Fitting a minibinder to a bacterial Fido domain

The surface this binder covers is a stretch of helices, rich in hydrophobic side chains and edged by short strands and loops. It belongs to a Fido domain-containing protein from Bifidobacterium.

The target sequence is MAERAADARELMSGRTVSEWGSMAPPLVFDDVNLEALAETIWEIHKDVVSNAGLDLTQIMSEQERETRIGTILSVLNPVFAPVFGISPVERYVDIFDQVSDFADHLAHRHVFADGNKRTTMVMSMGFLSLRSVMIDIADDPSPDQNGIYRWIQDIVTGNRSKDELADYLRQHAKHMP

The 66-residue starting binder is MKLKDLTPEELKELSFFEKFKIFVEEVQENGGNQEFFFKLIIIFVRAVYYGKDDNSEVKEELEEIK

Folding the sequences together gives this model.
């Protein structure tokens, strides 16, 4: 009784009501689009790495490529597809909840040796754009000097939780008309 | 304005935030179509990382790879 009441209160305080729930609901991807998304994330990672002047991906075997894409897909499935018959729309209160869970999953799976933080930041911001949401990053001149990047870095190091990231994103979110 | 139509010189003068705003507006203009999004986000990444002439960013990426 008391443990259930505490659980319900915790859920209600953080998840039951969101002013963003109708304007920016969670995303859902079908199987075809999840596979395309995993390949897209891999392409973005390669572009991030190649910009640094290193083309390590040219020596990667097709089997290594397929393994990396499969690992990315394993991150995407629990976030963007039904799990045990429960849709993302039922699992998350809004897209910020969902995107923060995505960032947490990607950060903890160590999918990429390097560039993981940049890939995670870009994809997180990209997902928000599918709900016409932009994060107001005041006077930040680079992708490595903005608040979203720093939050992802703090999640990787264990200094901040995904729920704290979701709250940060909500505080700075702007719905684009 | 479309990301693919910007020259390297134009991209150099835009901040990360300004490029991201153009990206978001372009996604909205296409109704949030997921297949279009997959193509556009690759273009956005290339606009951010290849249209930039900031040596600090390149050095940091090299350190992360190594």
């Amino acid at each position: 009784m008391a443990e259930r009441a505490a659980d319900a209160r915790e859920l209600m305080s953080g998840r039951t009501v969101s002013e963003w729930g109708s304007m920016a609901p969670p995303l859902v991807f079908d199987d075809v689009n999840l596979e395309a998304l995993a390949e897209t994330i891999w392409e973005i990672h390669k572009d991030v790495v190649s910009n640094a002047g290193l083309d390590l991906t040219q020596i990667m075997s097709e089997q290594e490529r397929e393994t990396r894409i499969g690992t990315i897909l394993s991150v995407l499935n629990p976030v963007f597809a039904p799990v045990f018959g429960i849709s993302p729309v039922e699992r998350y209160v809004d897209i910020f909840d969902q995107v923060s869970d995505f960032a947490d999953h990607l950060a903890h799976r160590h999918v990429f040796a390097d560039g993981n933080k940049r890939t995670t930041m870009v994809m997180s911001m990209g997902f928000l754009s599918l709900r016409s949401v932009m994060i107001d990053i005041a006077d930040d001149p680079s992708p490595d000097q903005n608040g979203i990047y720093r939050w992802i870095q703090d999640i990787v190091t264990g200094n901040r939780s995904k729920d704290e990231l979701a709250d940060y994103l909500r505080q700075h979110a702007k719905h684009m008309p | 304005m479309k990301l693919k139509d910007l020259t390297p010189e134009e991209l150099k003068e835009l901040s990360f935030f300004e490029k991201f705003k153009i990206f978001v507006e372009e996604v909205q203009e296409n109704g949030g179509n997921q297949e279009f999004f997959f193509k556009l986000i690759i273009i956005f990444v290339r606009a951010v990382y290849y249209g930039k002439d900031d040596n600090s960013e390149v050095k940091e990426e090299l350190e992360e790879i190594k």

The binder's second helix lies against target M125, S129 and M134. Its third runs from target F29 past T40 and I44 to D47 and N51. Each round makes substitutions in the template, the best design so far. Every structure and outcome here is a computed prediction, with no lab measurement behind it.

We begin with E35V/Y49F, which is predicted to bind about as well as the template. In the third helix, position 35 only grazes target N33 with either side chain. F49 keeps the tyrosine's contacts with target V48, N51, R118 and P143 and adds V122, so the hydroxyl looks dispensable. The template stays.

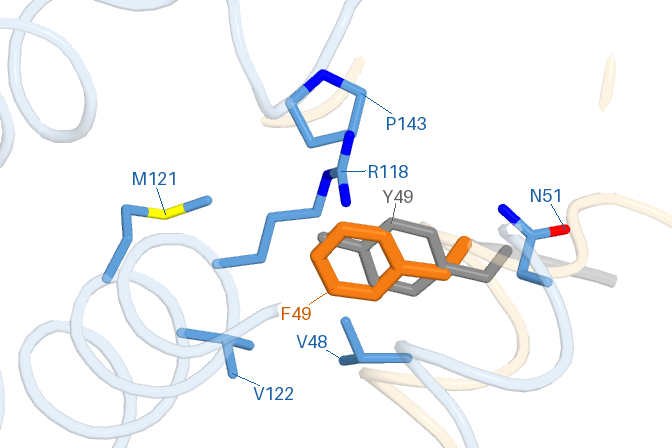
Y49F near target V48, N51, R118, V122 and P143, with the old side chain gray, the new one orange and target residues blue. Throughout, dashed lines are the polar contacts of just the one model drawn; a bond that most other predictions lack is treated as absent in the text.

Next the binder is changed by F38Y/Y49H, and the prediction is impaired binding. Y38, in the third helix, gains hydrogen bonds to target N33 but loses F29. H49 retains only target N51, and the binder shifts on the surface. Lost hydrophobic contact may be the cost, though this round cannot say which substitution is responsible.

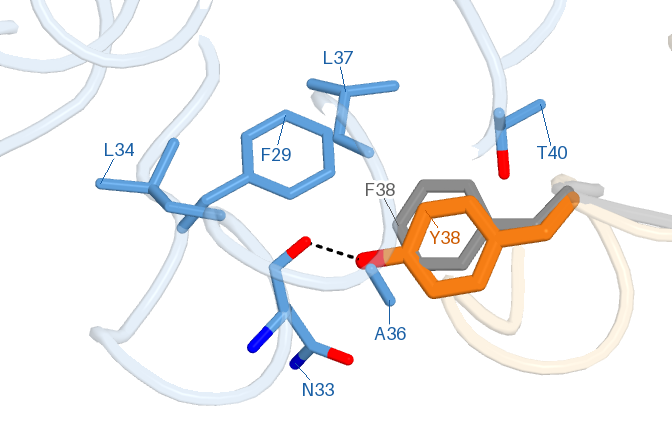
F38Y among target F29, N33, A36, L37 and T40.

F44V, placed in the template, seems highly unfavorable to modelled binding. The binder's F44, also in the third helix, rests on target V122, while the shorter valine makes no lasting contact. That is a small loss for so large an effect. The ring may also brace the binder's own helices, a job that valine, small and a poor helix former, would do badly.

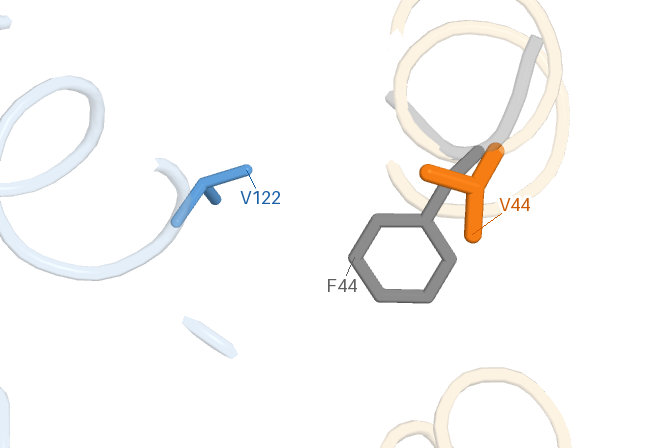
F44V beside target V122.

E35M/Y49H comes out as preserving predicted affinity, and the template stays. M35 still only brushes target N33, and H49 gives up the tyrosine's packing for glancing contact with target D47, V48 and N51. Since histidine is tolerated here, suspicion for the second round's decline moves toward F38Y.

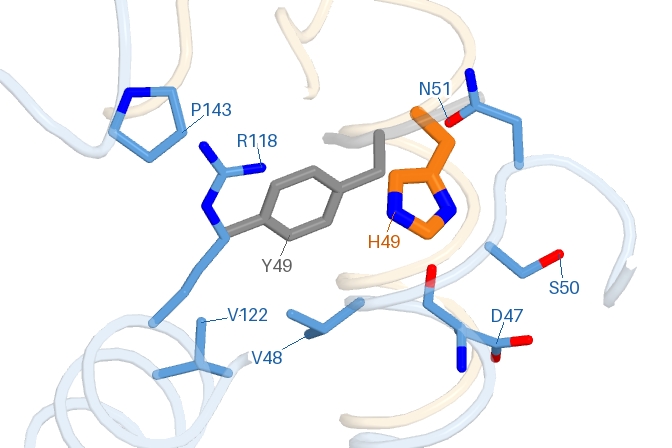
Y49H near target D47, V48, N51, R118 and P143.

The K21W variant, set against the template, is predicted to be a far weaker binder. In the second helix, tryptophan touches the same target residues as lysine, M134 and M176, but the binder shifts and its I41 loses target V122. A rigid, bulky ring may not fit where a flexible chain does.

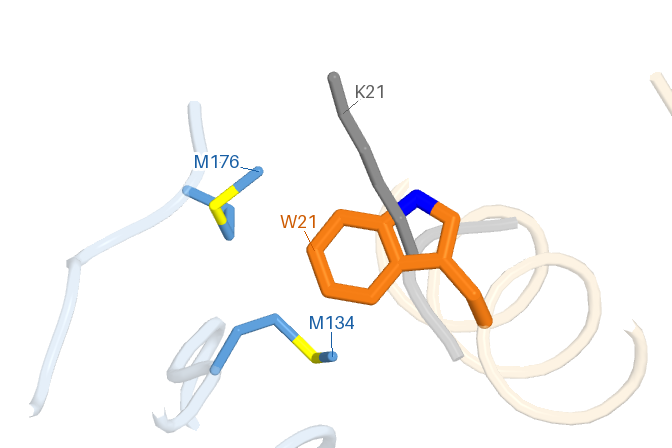
K21W beside target M134 and M176.

With F37Q, what follows is a large predicted loss of binding. The binder's F37 reaches from the third helix to target M123, G126, F127 and L130. Glutamine keeps only L130, and the binder moves, picking up other contacts that do not compensate. Glycine has no side chain, so G126 probably leaves a hollow that suits a flat hydrophobic ring much better than a polar amide.

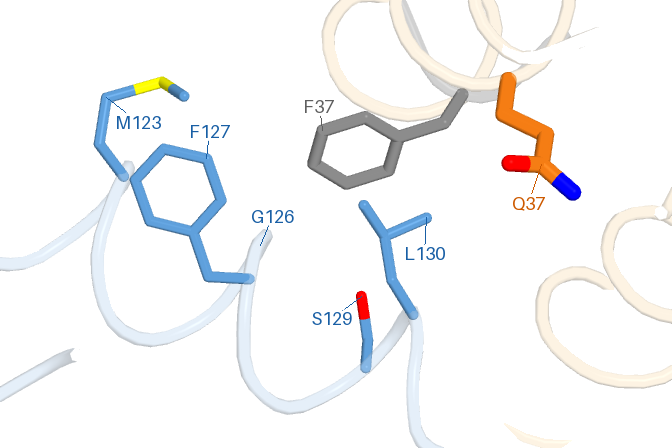
F37Q among target M123, G126, F127, S129 and L130.

K21R/Y50V appears favorable to predicted binding and becomes the template. R21 keeps target M134, lets go of M176 and sits near the like charge of target K174. At the end of the third helix, V50 still touches target D47 but loses the tyrosine's hydrogen bond to that backbone and its contact with N51. Elsewhere, binder S15 gains a hydrogen bond to target D139, though that also appears with E35M/Y49H without any benefit. The contacts do not explain the gain, and neither substitution can take sole credit.

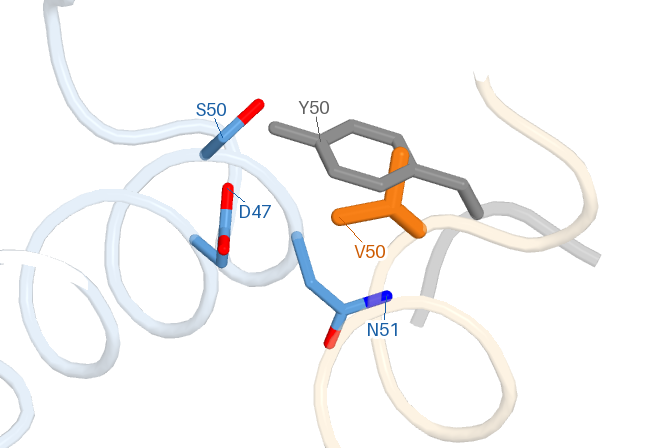
Y50V near target D47, S50 and N51.

E25D/F38Y is predicted to lower affinity and is set aside. Position 25, in the second helix, has no steady hold on the target either way. Y38 keeps all of the phenylalanine's neighbors this time and again hydrogen bonds to target N33, while binder I41 loses target I44. Both variants carrying Y38 decline, which suggests that a hydroxyl is unwelcome in this largely nonpolar spot even when it finds a partner. F38Y is never tested alone, however, and aspartate could also weaken the helix.

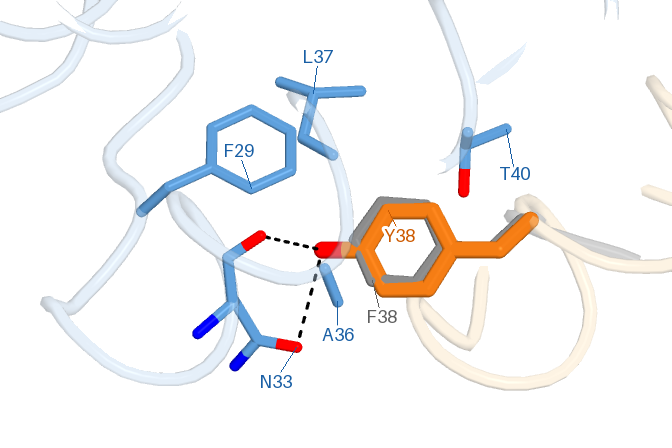
F38Y against target F29, N33, A36, L37 and T40.

The Q28I variant is modelled as roughly the template's equal and does not replace it. The binder's Q28, in the second helix, hydrogen bonds to target S132 and the backbone of M176 and P177. Isoleucine trades those bonds for packing against S132 and M176. Hydrogen bonds at an interface's edge compete with water, which may be why they are so easily given up.

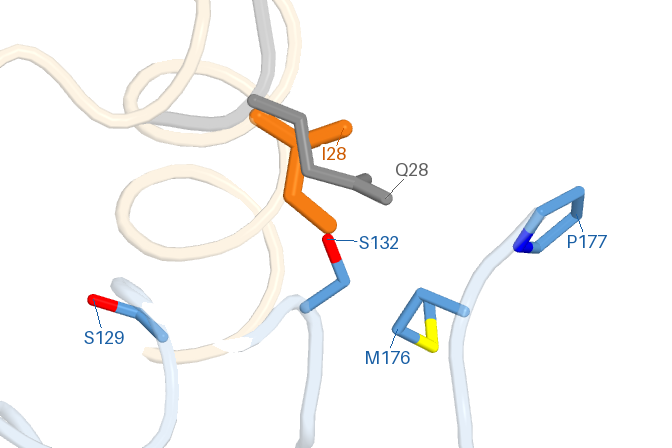
Q28I near target S129, S132, M176 and P177.

The binder is then changed by Q34D, and predicted binding suffers. The binder's Q34, early in the third helix, hydrogen bonds to target N33 and the backbone of V28. Aspartate keeps the N33 bond and the contact with F29, but loses V28. Binder F37 also loses target M123 and F127, and binder F38 loses F29. A shorter, charged side chain with no hydrogen to donate seems to loosen this whole end of the helix.

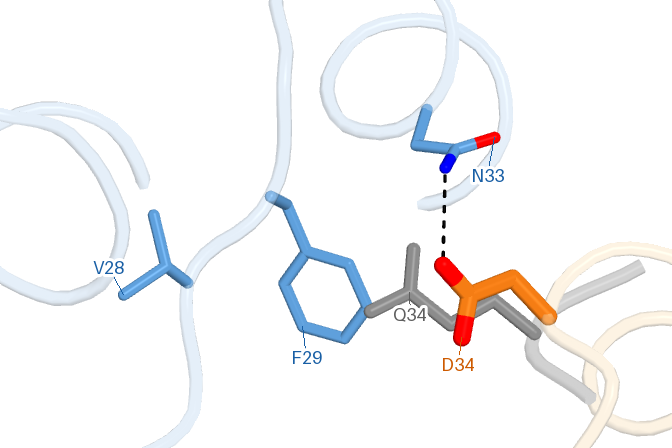
Q34D near target V28, F29 and N33.

F23R looks strongly unfavorable to predicted binding. The binder's F23, in the second helix, lies against target S129, and with arginine there the complex can no longer be placed with confidence. That leaves no new contacts to read. One possibility is that a charge here disrupts the hydrophobic packing shared by the binder's core and the interface.

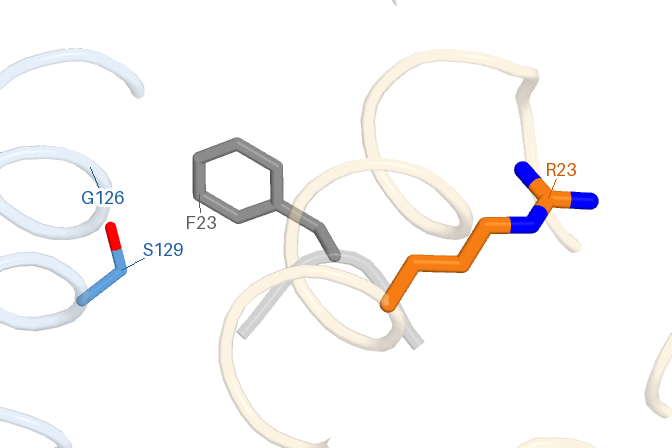
F23R laid onto the template's pose, beside target G126 and S129.

F16W is rated as keeping predicted affinity, so the template stands. At the start of the second helix, both rings lie against target M121, M125 and P143, while binder V48 loses P143 in the variant. There seems to be room for the larger ring, but it finds nothing new to touch.

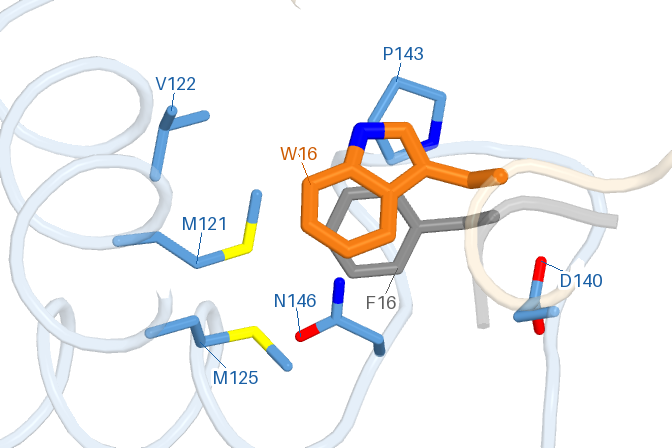
F16W near target M121, V122, M125 and P143.

Set against the template, Q28S/Y49Q is expected to bind about equally, and it is not carried forward. S28 keeps the hydrogen bond to target S132 but no longer reaches M176 or P177. Q49 hydrogen bonds to target N51 in place of the tyrosine's packing on V48, R118, V122 and P143. Together with the earlier rounds, this suggests that both positions accept quite varied chemistry.

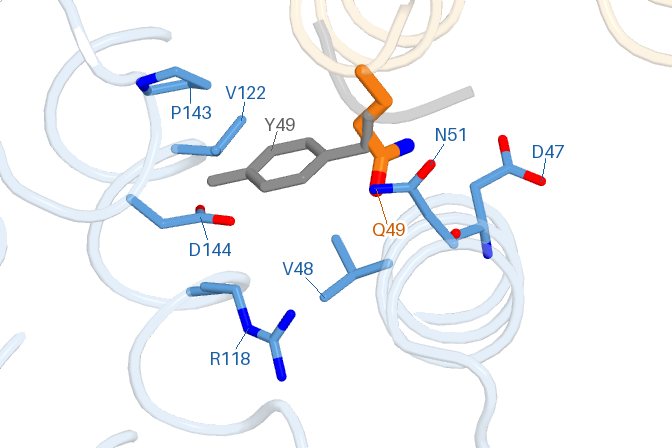
Y49Q near target V48, N51, R118, V122 and P143.

The binder is changed by V24L, and the prediction is enhanced binding, making this the template. In the second helix, valine touches target S129 and M134. Leucine keeps both and extends to M176, while binder R21 moves from M134 to M176. The longer hydrophobic side chain probably fills the space between these methionines better, and leucine also favors a helix more than valine does.

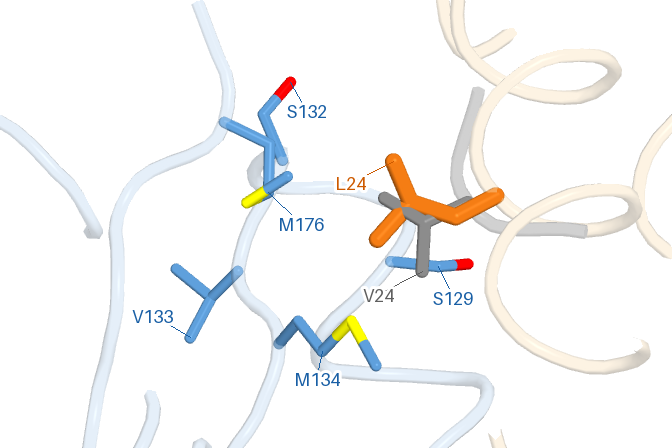
V24L among target S129, S132, M134 and M176.

F17L/E25Q seems inconsequential for predicted binding and is not kept. In the second helix, L17 retains target M134, I137 and D139, including a backbone hydrogen bond to D139, but loses the phenylalanine's reach to M125 and N146. Position 25 remains clear of the target. A smaller hydrophobic residue apparently covers enough of this patch.

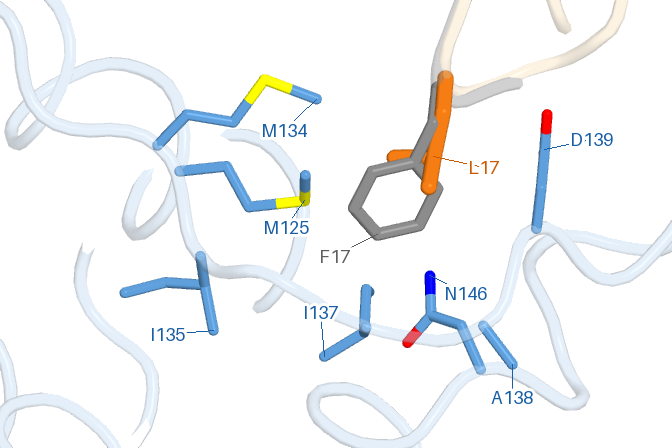
F17L near target M125, M134, I137, D139 and N146.

The best design overall carries K21R/V24L/Y50V. It is predicted to bind better than the starting design, and its interface is modelled with confidence.

Its sequence is MKLKDLTPEELKELSFFEKFRIFLEEVQENGGNQEFFFKLIIIFVRAVYVGKDDNSEVKEELEEIK

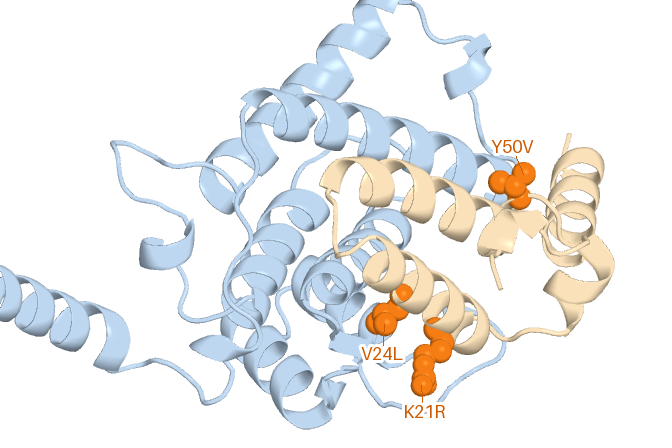
The final complex, with the target pale blue, the binder pale orange and the side chains that differ from the start as orange spheres.

For this target, the predictions favor a hydrophobic face spread over two helices. On the binder, they favor phenylalanine at 37 over target G126 and F127, at 23 beside target S129, and at 44, where its role may be partly structural. Leucine suits binder position 24, against target M134 and M176. Glutamine at 34 reaches the target's V28 backbone, and phenylalanine remains the safer choice at 38. Arginine at 21 and valine at 50 are favored as a pair. Binder F20, I41, I42, V45 and the salt bridge from R46 to target D47 also line the interface, but go untested.

There is more predicted freedom at binder positions 28, 35 and 49, while 16 accepts a larger ring and 17 a leucine. The changes the predictions argue against are glutamine at 37, arginine at 23, valine at 44, tryptophan at 21, aspartate at 34 and probably tyrosine at 38. On this surface they favor keeping the hydrophobic packing intact over adding a hydrogen bond.